Mutations in a nanobody designed against an AsnC/Lrp-type transcription regulator

The nanobody covers a mixed surface of helix, strands and loops on an AsnC/Lrp ligand-binding domain-containing protein from unclassified Chloroflexota. No binding was measured; all structures and outcomes come from computational prediction.

Target sequence: MGLRAYFLVTLGDHMEQHKSIDMVRQLEEMPEVDFVDPVIGRRDMVIMVVAPVTVQATANKIRAREGIKDLEVLRVVSMLEHHHPSKREPVRVLVPSSV

Starting nanobody sequence: EVQLLESGGGLVQAGDSLRLSCAASGRVLLLLEMGWFRQAPGKEREFVAAINLLRDSTYYADSVKGRFTISRDNAKNTVYLQMNSLKPEDTAIYYCAAARGSGGFLYNSASPYLYWGQGTQVTVSS

In silico complex, binder last:
Amino acid sequence: MGLRAYFLVTLGDHMEQHKSIDMVRQLEEMPEVDFVDPVIGRRDMVIMVVAPVTVQATANKIRAREGIKDLEVLRVVSMLEHHHPSKREPVRVLVPSSV
Amino acid sequence: EVQLLESGGGLVQAGDSLRLSCAASGRVLLLLEMGWFRQAPGKEREFVAAINLLRDSTYYADSVKGRFTISRDNAKNTVYLQMNSLKPEDTAIYYCAAARGSGGFLYNSASPYLYWGQGTQVTVSS
């Protein structure tokens, strides 16, 4: 349980493919990161973050990585209590999961 | 803009080997999946092989399993298709394709691939 945010990330245009793949792996290993999705559009990827204290610390950590051109934080304002997290596989995070 | 350039095609005899290369250039970041499709004269384009670069997992059409191997160069934006024990039925234009996502598209659908090369001809004489 913690603060939730989507990070909208733009990478530097000249980032090498292998470095971008390594970045995704490293981001997925961070405990605060729920998922990393490459996207098509104005941004390059979306990161869902769940942080125990502040998402800003996680944002600063990611923003400092080589190759990050821009990172925008969208704080989640929950309209729902516990009902939607269970619909989205909410208990897998609290129990060792294969995700 | 992403550009894919295939090379290594040619005319060979049945039983021979060829290695195709696909070099990606331009804005290649987050190309997480790359693969090969082929199209023989008068036939629909069909899946040949794919590699998920995030997980290093590979997938093959049944018709090429055991004969073809897809691989990557860790330091380059390049994937390879090693084609061994070639048959006349392998004659086709071979296309490289790439995508930013992953998913179940790999072995039976071209739909998730956004970027395509111009193709390289492989001709296998009997």

On the target, the helix presents Gln17, Ser20, Ile21, Val24, Arg25 and Glu28. The strands contribute Leu11, Val36, Pro38, Asp44 and Met45, and the loops Asp13, Met15, Val39 and Ile40. Mutations always refer to the nanobody, which is numbered sequentially rather than by an antibody scheme. Each variant is built on and compared with the reference, the best design so far, initially the starting sequence.

Engagement of the target by the Leu29Ile + Leu31Met + Leu114Tyr variant is predicted to wane. In CDR1, Ile29 still lies against target Leu11, Met15 and Asp44 but trades Asp13 for Ser20, while Met31 keeps the backbone hydrogen bond to target Gln17 without packing against it. In CDR3, Tyr114 gives up the leucine's contact with target Ile40. The pose also shifts, and no single mutation can be blamed.

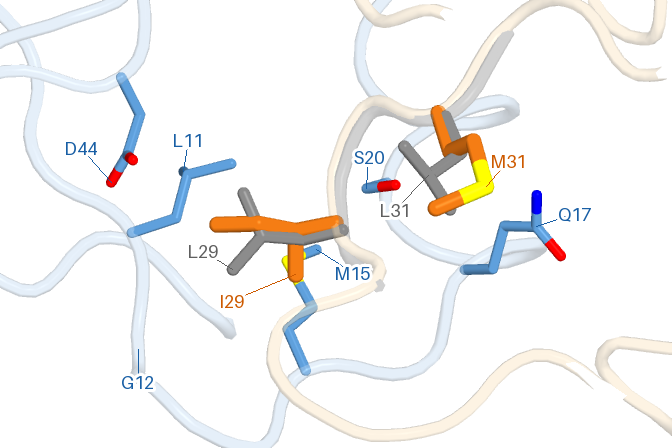
Leu29Ile and Leu31Met near target Leu11, Met15 and Gln17, with old side chains gray, new ones orange and target residues blue. The close-ups each come from a single predicted structure, whose polar contacts are dashed; some don't hold up in repeat predictions, and the text doesn't count them.

The Leu31Ala + Leu53Tyr + Leu54Ile variant, set against the reference, is predicted to bind far worse. No reliable pose emerges. The original leucines line the target helix: Leu31 meets Gln17, while Leu53 and Leu54 of CDR2 cover Ile21 and Val24 and hydrogen-bond to Arg25 through their backbone. Reshaping all three together may spoil this fit.

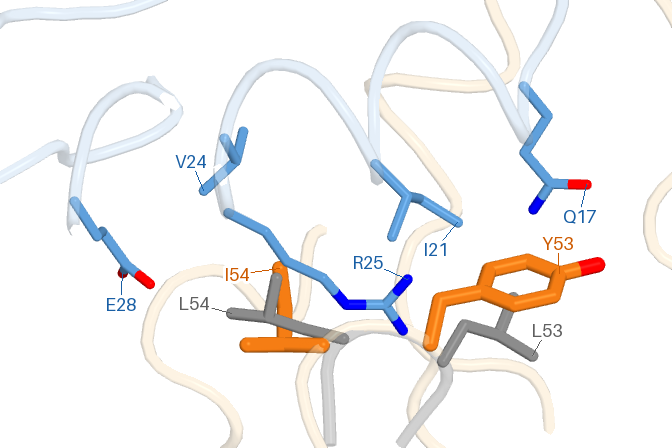
Leu54Ile and Leu53Tyr overlaid beside target Ile21, Val24 and Arg25.

Leu29Gly + Leu31Val + Leu114Met is predicted to be highly unfavorable for binding. The nanobody cannot be placed with confidence. Glycine removes the side chain that rested on target Leu11, Asp13, Met15 and Asp44 and may loosen CDR1, although the residues facing target Gln17 and Ile40 change too.

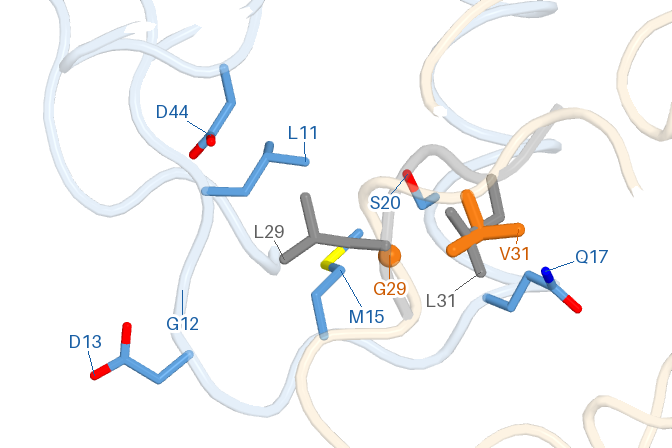
Leu29Gly and Leu31Val near target Leu11, Met15 and Gln17.

The Val28His + Leu29Thr + Leu54Asp variant is expected to bind much less strongly. His28 and Thr29 lose their predecessors' packing and only graze target Met15 and Gln17, respectively. In the shifted pose, nanobody Leu32 gains target Val24, but Arg27 loses its salt bridges to target Asp13 and Asp44 and its hydrogen bond to the Leu11 backbone. Asp54 keeps the leucine's contacts but brings a negative charge near target Glu28, which probably adds repulsion.

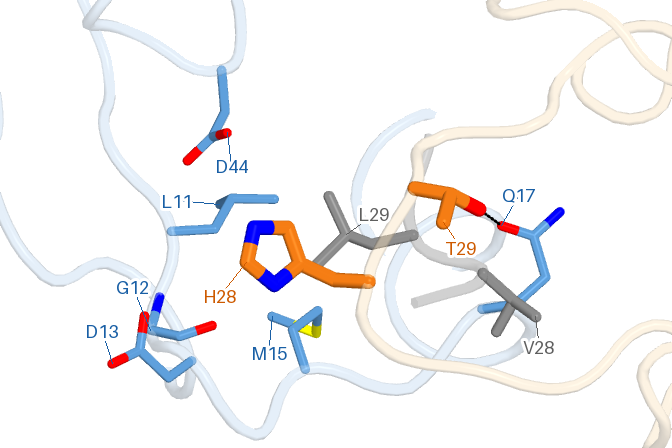
Leu29Thr and Val28His overlaid near target Leu11, Met15 and Gln17.

With Val28Pro + Leu29Ser + Glu33Arg included, the binder is predicted to fall far short of the reference. Its position on the target is unresolved. Glu33 had no steady contact, so the likelier causes are a proline constraining the loop beside target Gln17 and a small polar serine replacing the leucine against target Leu11 and Met15.

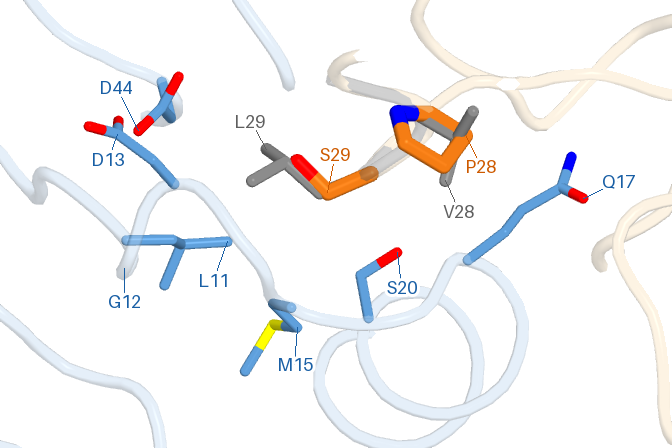
Leu29Ser and Val28Pro overlaid near target Leu11, Met15 and Gln17.

Engagement by the Val28Ala + Leu30Lys + Arg100Ser variant is predicted to drop sharply. No dependable complex is obtained. Leu30 normally nestles among target Leu11, Ser20, Pro38 and Asp44, where burying a lysine could be costly. Serine is too short and uncharged to reproduce the salt bridge from CDR3 Arg100 to target Asp44, and alanine offers less surface to target Gln17.

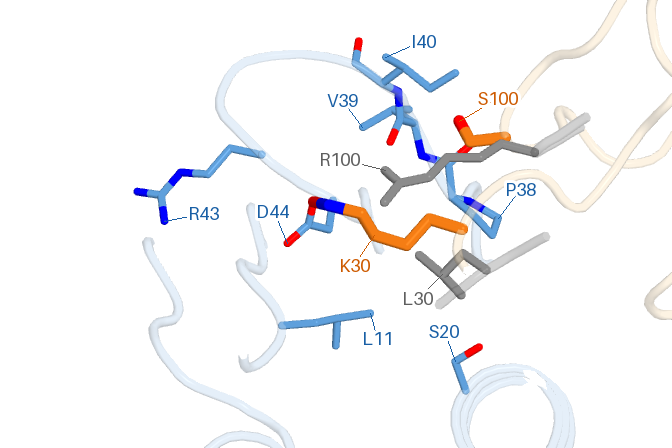
Leu30Lys and Arg100Ser near target Leu11, Pro38 and Asp44.

The Leu30Gln + Leu32Val + Leu114Met variant is judged far worse than the reference in predicted binding. Again the pose is uncertain. Glutamine puts a polar amide into the largely nonpolar site of Leu30, and valine shortens the side chain that reached target Ile21 and Pro38. Either could weaken the hydrophobic center, and the part played by Met114 is unknown.

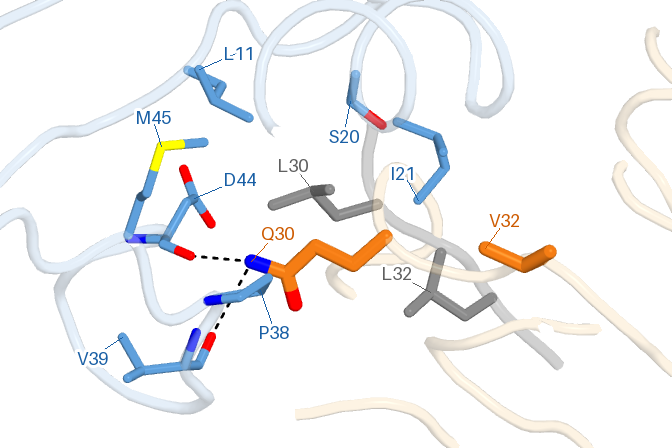
Leu30Gln and Leu32Val near target Leu11, Ile21 and Pro38.

Leu54Arg + Asp56Asn + Leu114Arg is computed to be unfavorable for binding. Arg54 keeps the leucine's contacts and adds a salt bridge to target Glu28 and a hydrogen bond to the Val36 backbone, while Arg114 still rests on target Ile40. Neutral Asn56, however, only brushes target Arg25, with which the aspartate formed a salt bridge. That loss may outweigh the gains.

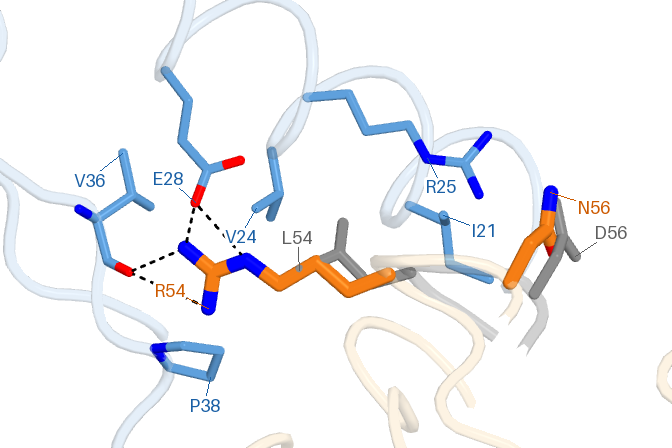
Leu54Arg and Asp56Asn near target Arg25, Glu28 and Val36.

The Arg27Lys + Leu29Arg + Leu30Tyr variant is expected to bind far less strongly. It yields no trustworthy pose. Lysine retains the charge of Arg27 but lacks the guanidinium group suited to linking target Asp13, Asp44 and the Leu11 backbone. The larger residues at 29 and 30 may also crowd the space around target Leu11.

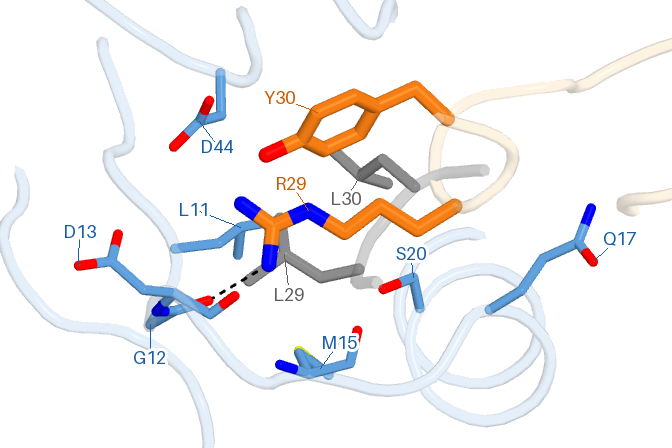
Leu29Arg and Leu30Tyr near target Leu11, Asp13 and Asp44.

With Leu32Phe + Leu114Val, the binder is predicted to track the reference closely. Phe32 keeps target Ile21 and Pro38 and extends to Ser20 and Val24, so an aromatic ring appears to fit here. Meanwhile, the shorter Val114 scarcely reaches target Ile40, and nanobody Leu29 loses target Asp13. Gains and losses may cancel, and the reference stays as it is.

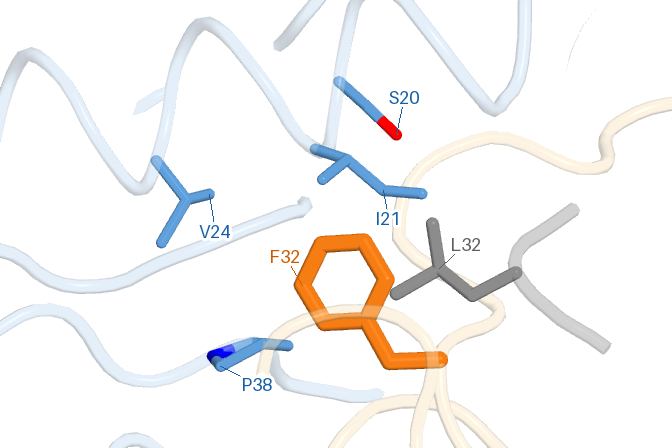
Leu32Phe among target Ser20, Ile21, Val24 and Pro38.

Engagement by the Arg27Ala + Asp56Leu variant is predicted to decline steeply. No convincing pose is found. The mutations remove the charges that paired with target Asp13 and Asp44 on one side of the site and Arg25 on the other. This suggests that at least one of these anchors is needed to orient the nanobody.

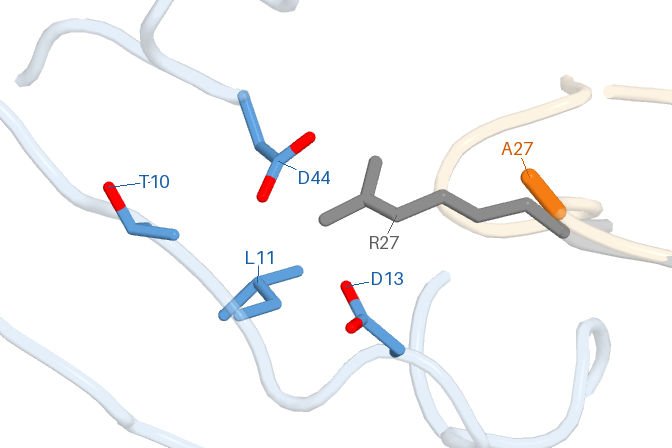
Arg27Ala overlaid near target Leu11, Asp13 and Asp44.

The Val28Ile + Leu53Phe variant is judged about equivalent to the reference in predicted binding. Ile28 meets target Gln17 as valine did. Phe53 preserves the contacts with target Ile21 and Arg25 and also reaches Gln17, while nanobody Leu29 loses target Asp13. Both larger hydrophobic residues seem tolerated, but the variant is not adopted.

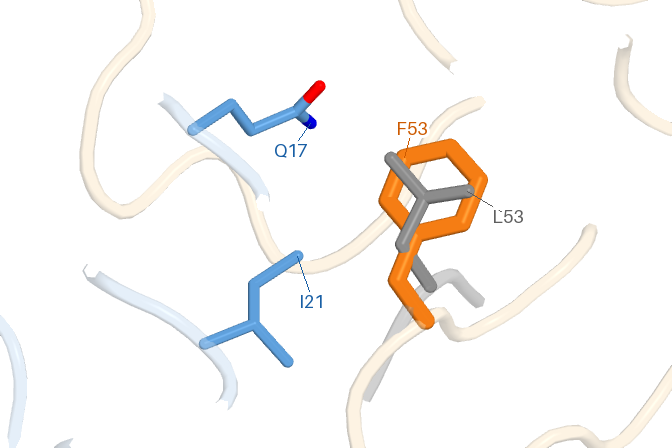
Leu53Phe beside target Gln17 and Ile21.

Val28Ile + Leu31Ile + Ala99Ser is predicted to be favorable for binding. Ile28 still lies against target Gln17, Ile31 retains only its backbone hydrogen bond to that residue, and position 99 in CDR3 has no steady contact before or after. Nanobody Leu29 gains target Ser20 while leaving Asp13 and Asp44. These contacts do not explain the improvement, which might reflect loop conformation. All three mutations enter the reference.

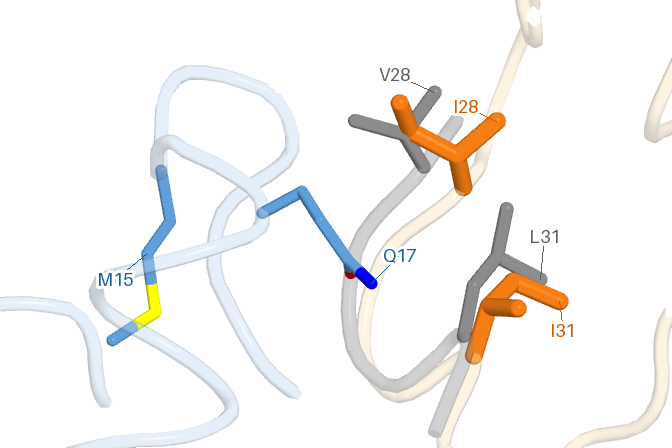
Leu31Ile and Val28Ile beside target Met15 and Gln17.

The Leu32Tyr + Arg100His + Pro112Ala variant is expected to bind much less strongly than this new reference. Tyr32 adds a hydrogen bond to target Ser20 and contact with Ile21, but His100 merely rests on target Ile40, losing the arginine's bonds to Asp44 and the Val39 backbone. CDR1 also loses its hydrogen bonds from Arg27 to target Leu11 and from Leu30 to target Ser20, along with the packing of Leu29 on Ser20. Position 112 makes no steady contact, so the depleted polar network is the more plausible cause.

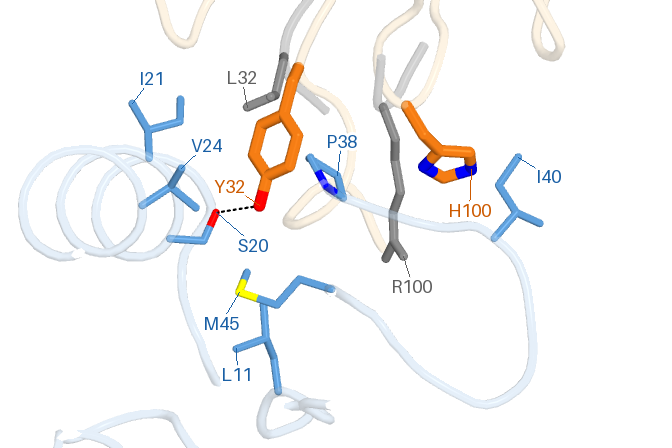
Leu32Tyr and Arg100His near target Ser20, Pro38 and Ile40.

With Ile28Val + Leu29Pro + Leu54Thr, the binder is predicted to underperform the reference by a wide margin. The complex is poorly defined. Valine at 28 was compatible with the starting pose, which points to the other mutations. Proline may distort CDR1 where Leu29 covered target Leu11, Met15 and Ser20, and threonine offers less hydrophobic surface to target Val24.

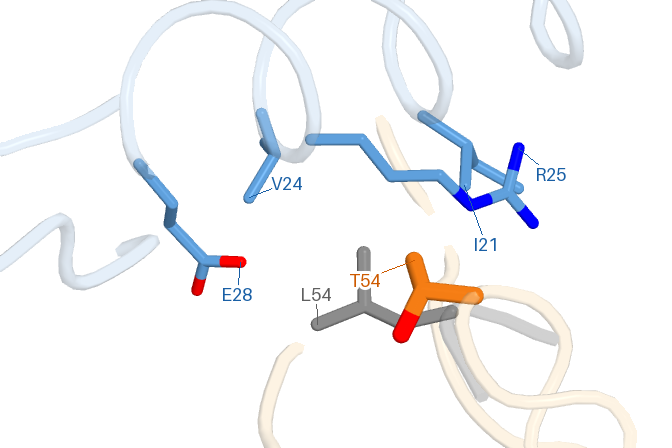
Leu54Thr overlaid near target Val24, Arg25 and Glu28.

Engagement by the Leu53Phe + Ser102Asn variant is predicted to intensify. Phe53 again adds target Gln17 to its contacts with Ile21 and Arg25. In CDR3, Asn102 lightly touches target Glu28, where serine had no steady partner, and nanobody Leu29 loses target Ser20. Phe53 brought no clear gain in its earlier pairing, so the benefit may depend on Asn102 or on the altered background. Both mutations are carried forward.

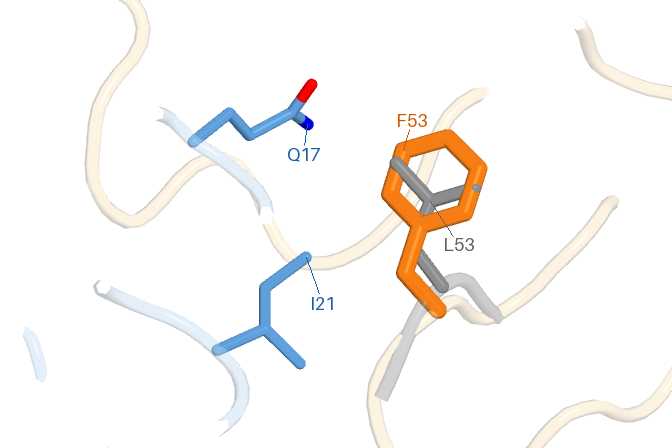
Leu53Phe overlaid beside target Gln17 and Ile21.

The Leu29Lys + Ile31Asn + Phe53Thr variant is judged far worse than the updated reference in predicted binding. No credible pose results. Three hydrophobic residues become polar or charged, which probably undermines the packing of position 29 against target Leu11 and of position 53 against target Gln17 and Ile21. Position 31 bonded through its backbone, so its role is less clear.

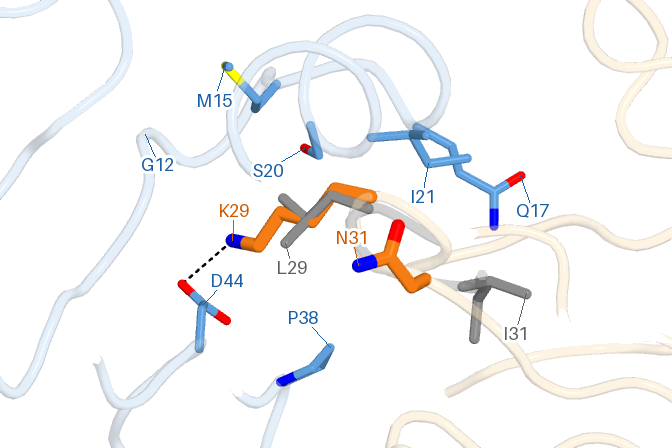
Leu29Lys and Ile31Asn near target Met15, Gln17 and Asp44.

Arg100His + Gly103Asp + Tyr107Ile is computed to be unfavorable for binding. His100 again keeps only target Ile40, giving up Pro38, the Val39 backbone and the Asp44 salt bridge. Farther along CDR3, Asp103 gains contact with target Pro90 and Ile107 grazes target Val93. These peripheral additions apparently cannot make up for the arginine, whose reach and charge histidine lacks.

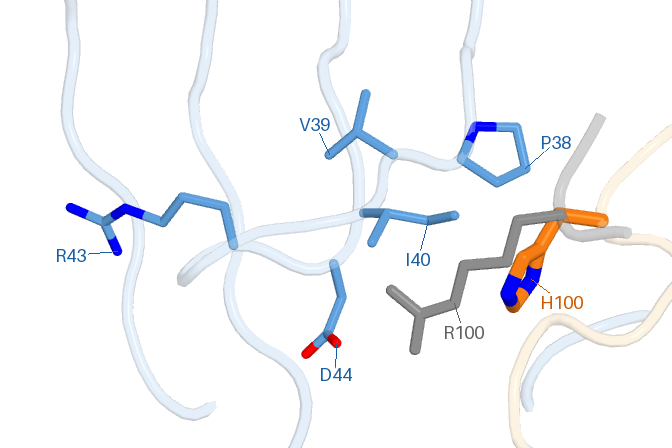
Arg100His near target Pro38, Val39, Ile40 and Asp44.

The Glu33Arg + Gly101Thr + Tyr107Ile variant is expected to bind more strongly. None of these positions has a steady target contact before or after, so the effect is presumably indirect. The pose shifts: nanobody Leu30 gains a backbone hydrogen bond to target Gln17 and Asn102 bonds to the target Val36 backbone, while Phe53 releases Gln17. All three mutations are kept. Arg33 and Ile107 each appeared earlier in a poorer variant, a reminder that a combined outcome says little about one member.

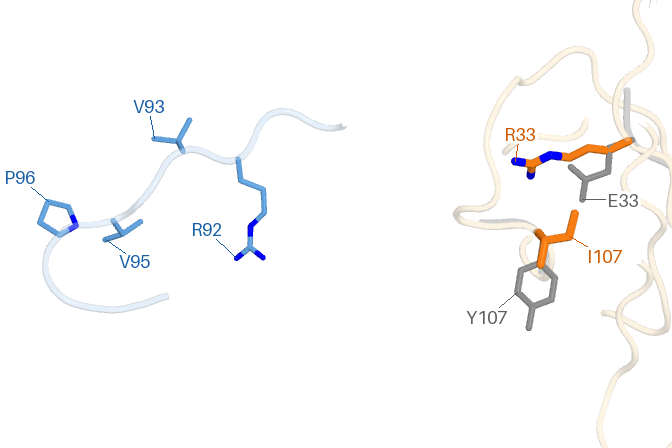
Tyr107Ile and Glu33Arg, shown with target Arg92, Val93, Val95 and Pro96.

This last variant is the best overall, with a confidently modelled interface and far better predicted binding than the start. It carries Val28Ile + Leu31Ile + Glu33Arg + Leu53Phe + Ala99Ser + Gly101Thr + Ser102Asn + Tyr107Ile.

Final nanobody sequence: EVQLLESGGGLVQAGDSLRLSCAASGRILLILRMGWFRQAPGKEREFVAAINFLRDSTYYADSVKGRFTISRDNAKNTVYLQMNSLKPEDTAIYYCAASRTNGGFLINSASPYLYWGQGTQVTVSS

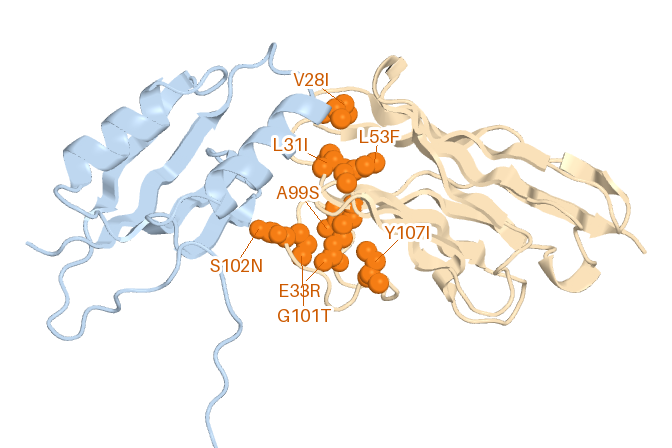
The final complex, with the target pale blue, the nanobody pale orange and side chains that differ from the start as orange spheres.

For this target, the predictions favor a hydrophobic center held by complementary charges. Nanobody Leu30 sits among target Leu11, Ser20, Pro38, Asp44 and Met45, flanked by Leu29 on target Met15 and Leu32 on Pro38, with phenylalanine apparently tolerated at 32. Isoleucines at 28 and 31, Phe53 and Leu54 follow the target helix, while Leu114 and Tyr115 cover target Ile40. Arginines at 27 and 100 pair with the acidic patch of target Asp13 and Asp44 and bond to nearby backbone. Across the site, nanobody Asp56 pairs with target Arg25, and Arg55 and Asn102 engage target Glu28.

The predictions disfavor replacing Leu29 or Leu30, removing the charged anchors at 27, 56 and 100, and placing an acid near target Glu28, although each of these was tested only alongside other mutations. They favor leaving the anchors intact while making conservative hydrophobic substitutions along the helix and adjusting neighboring loop positions, including those that never touch the target.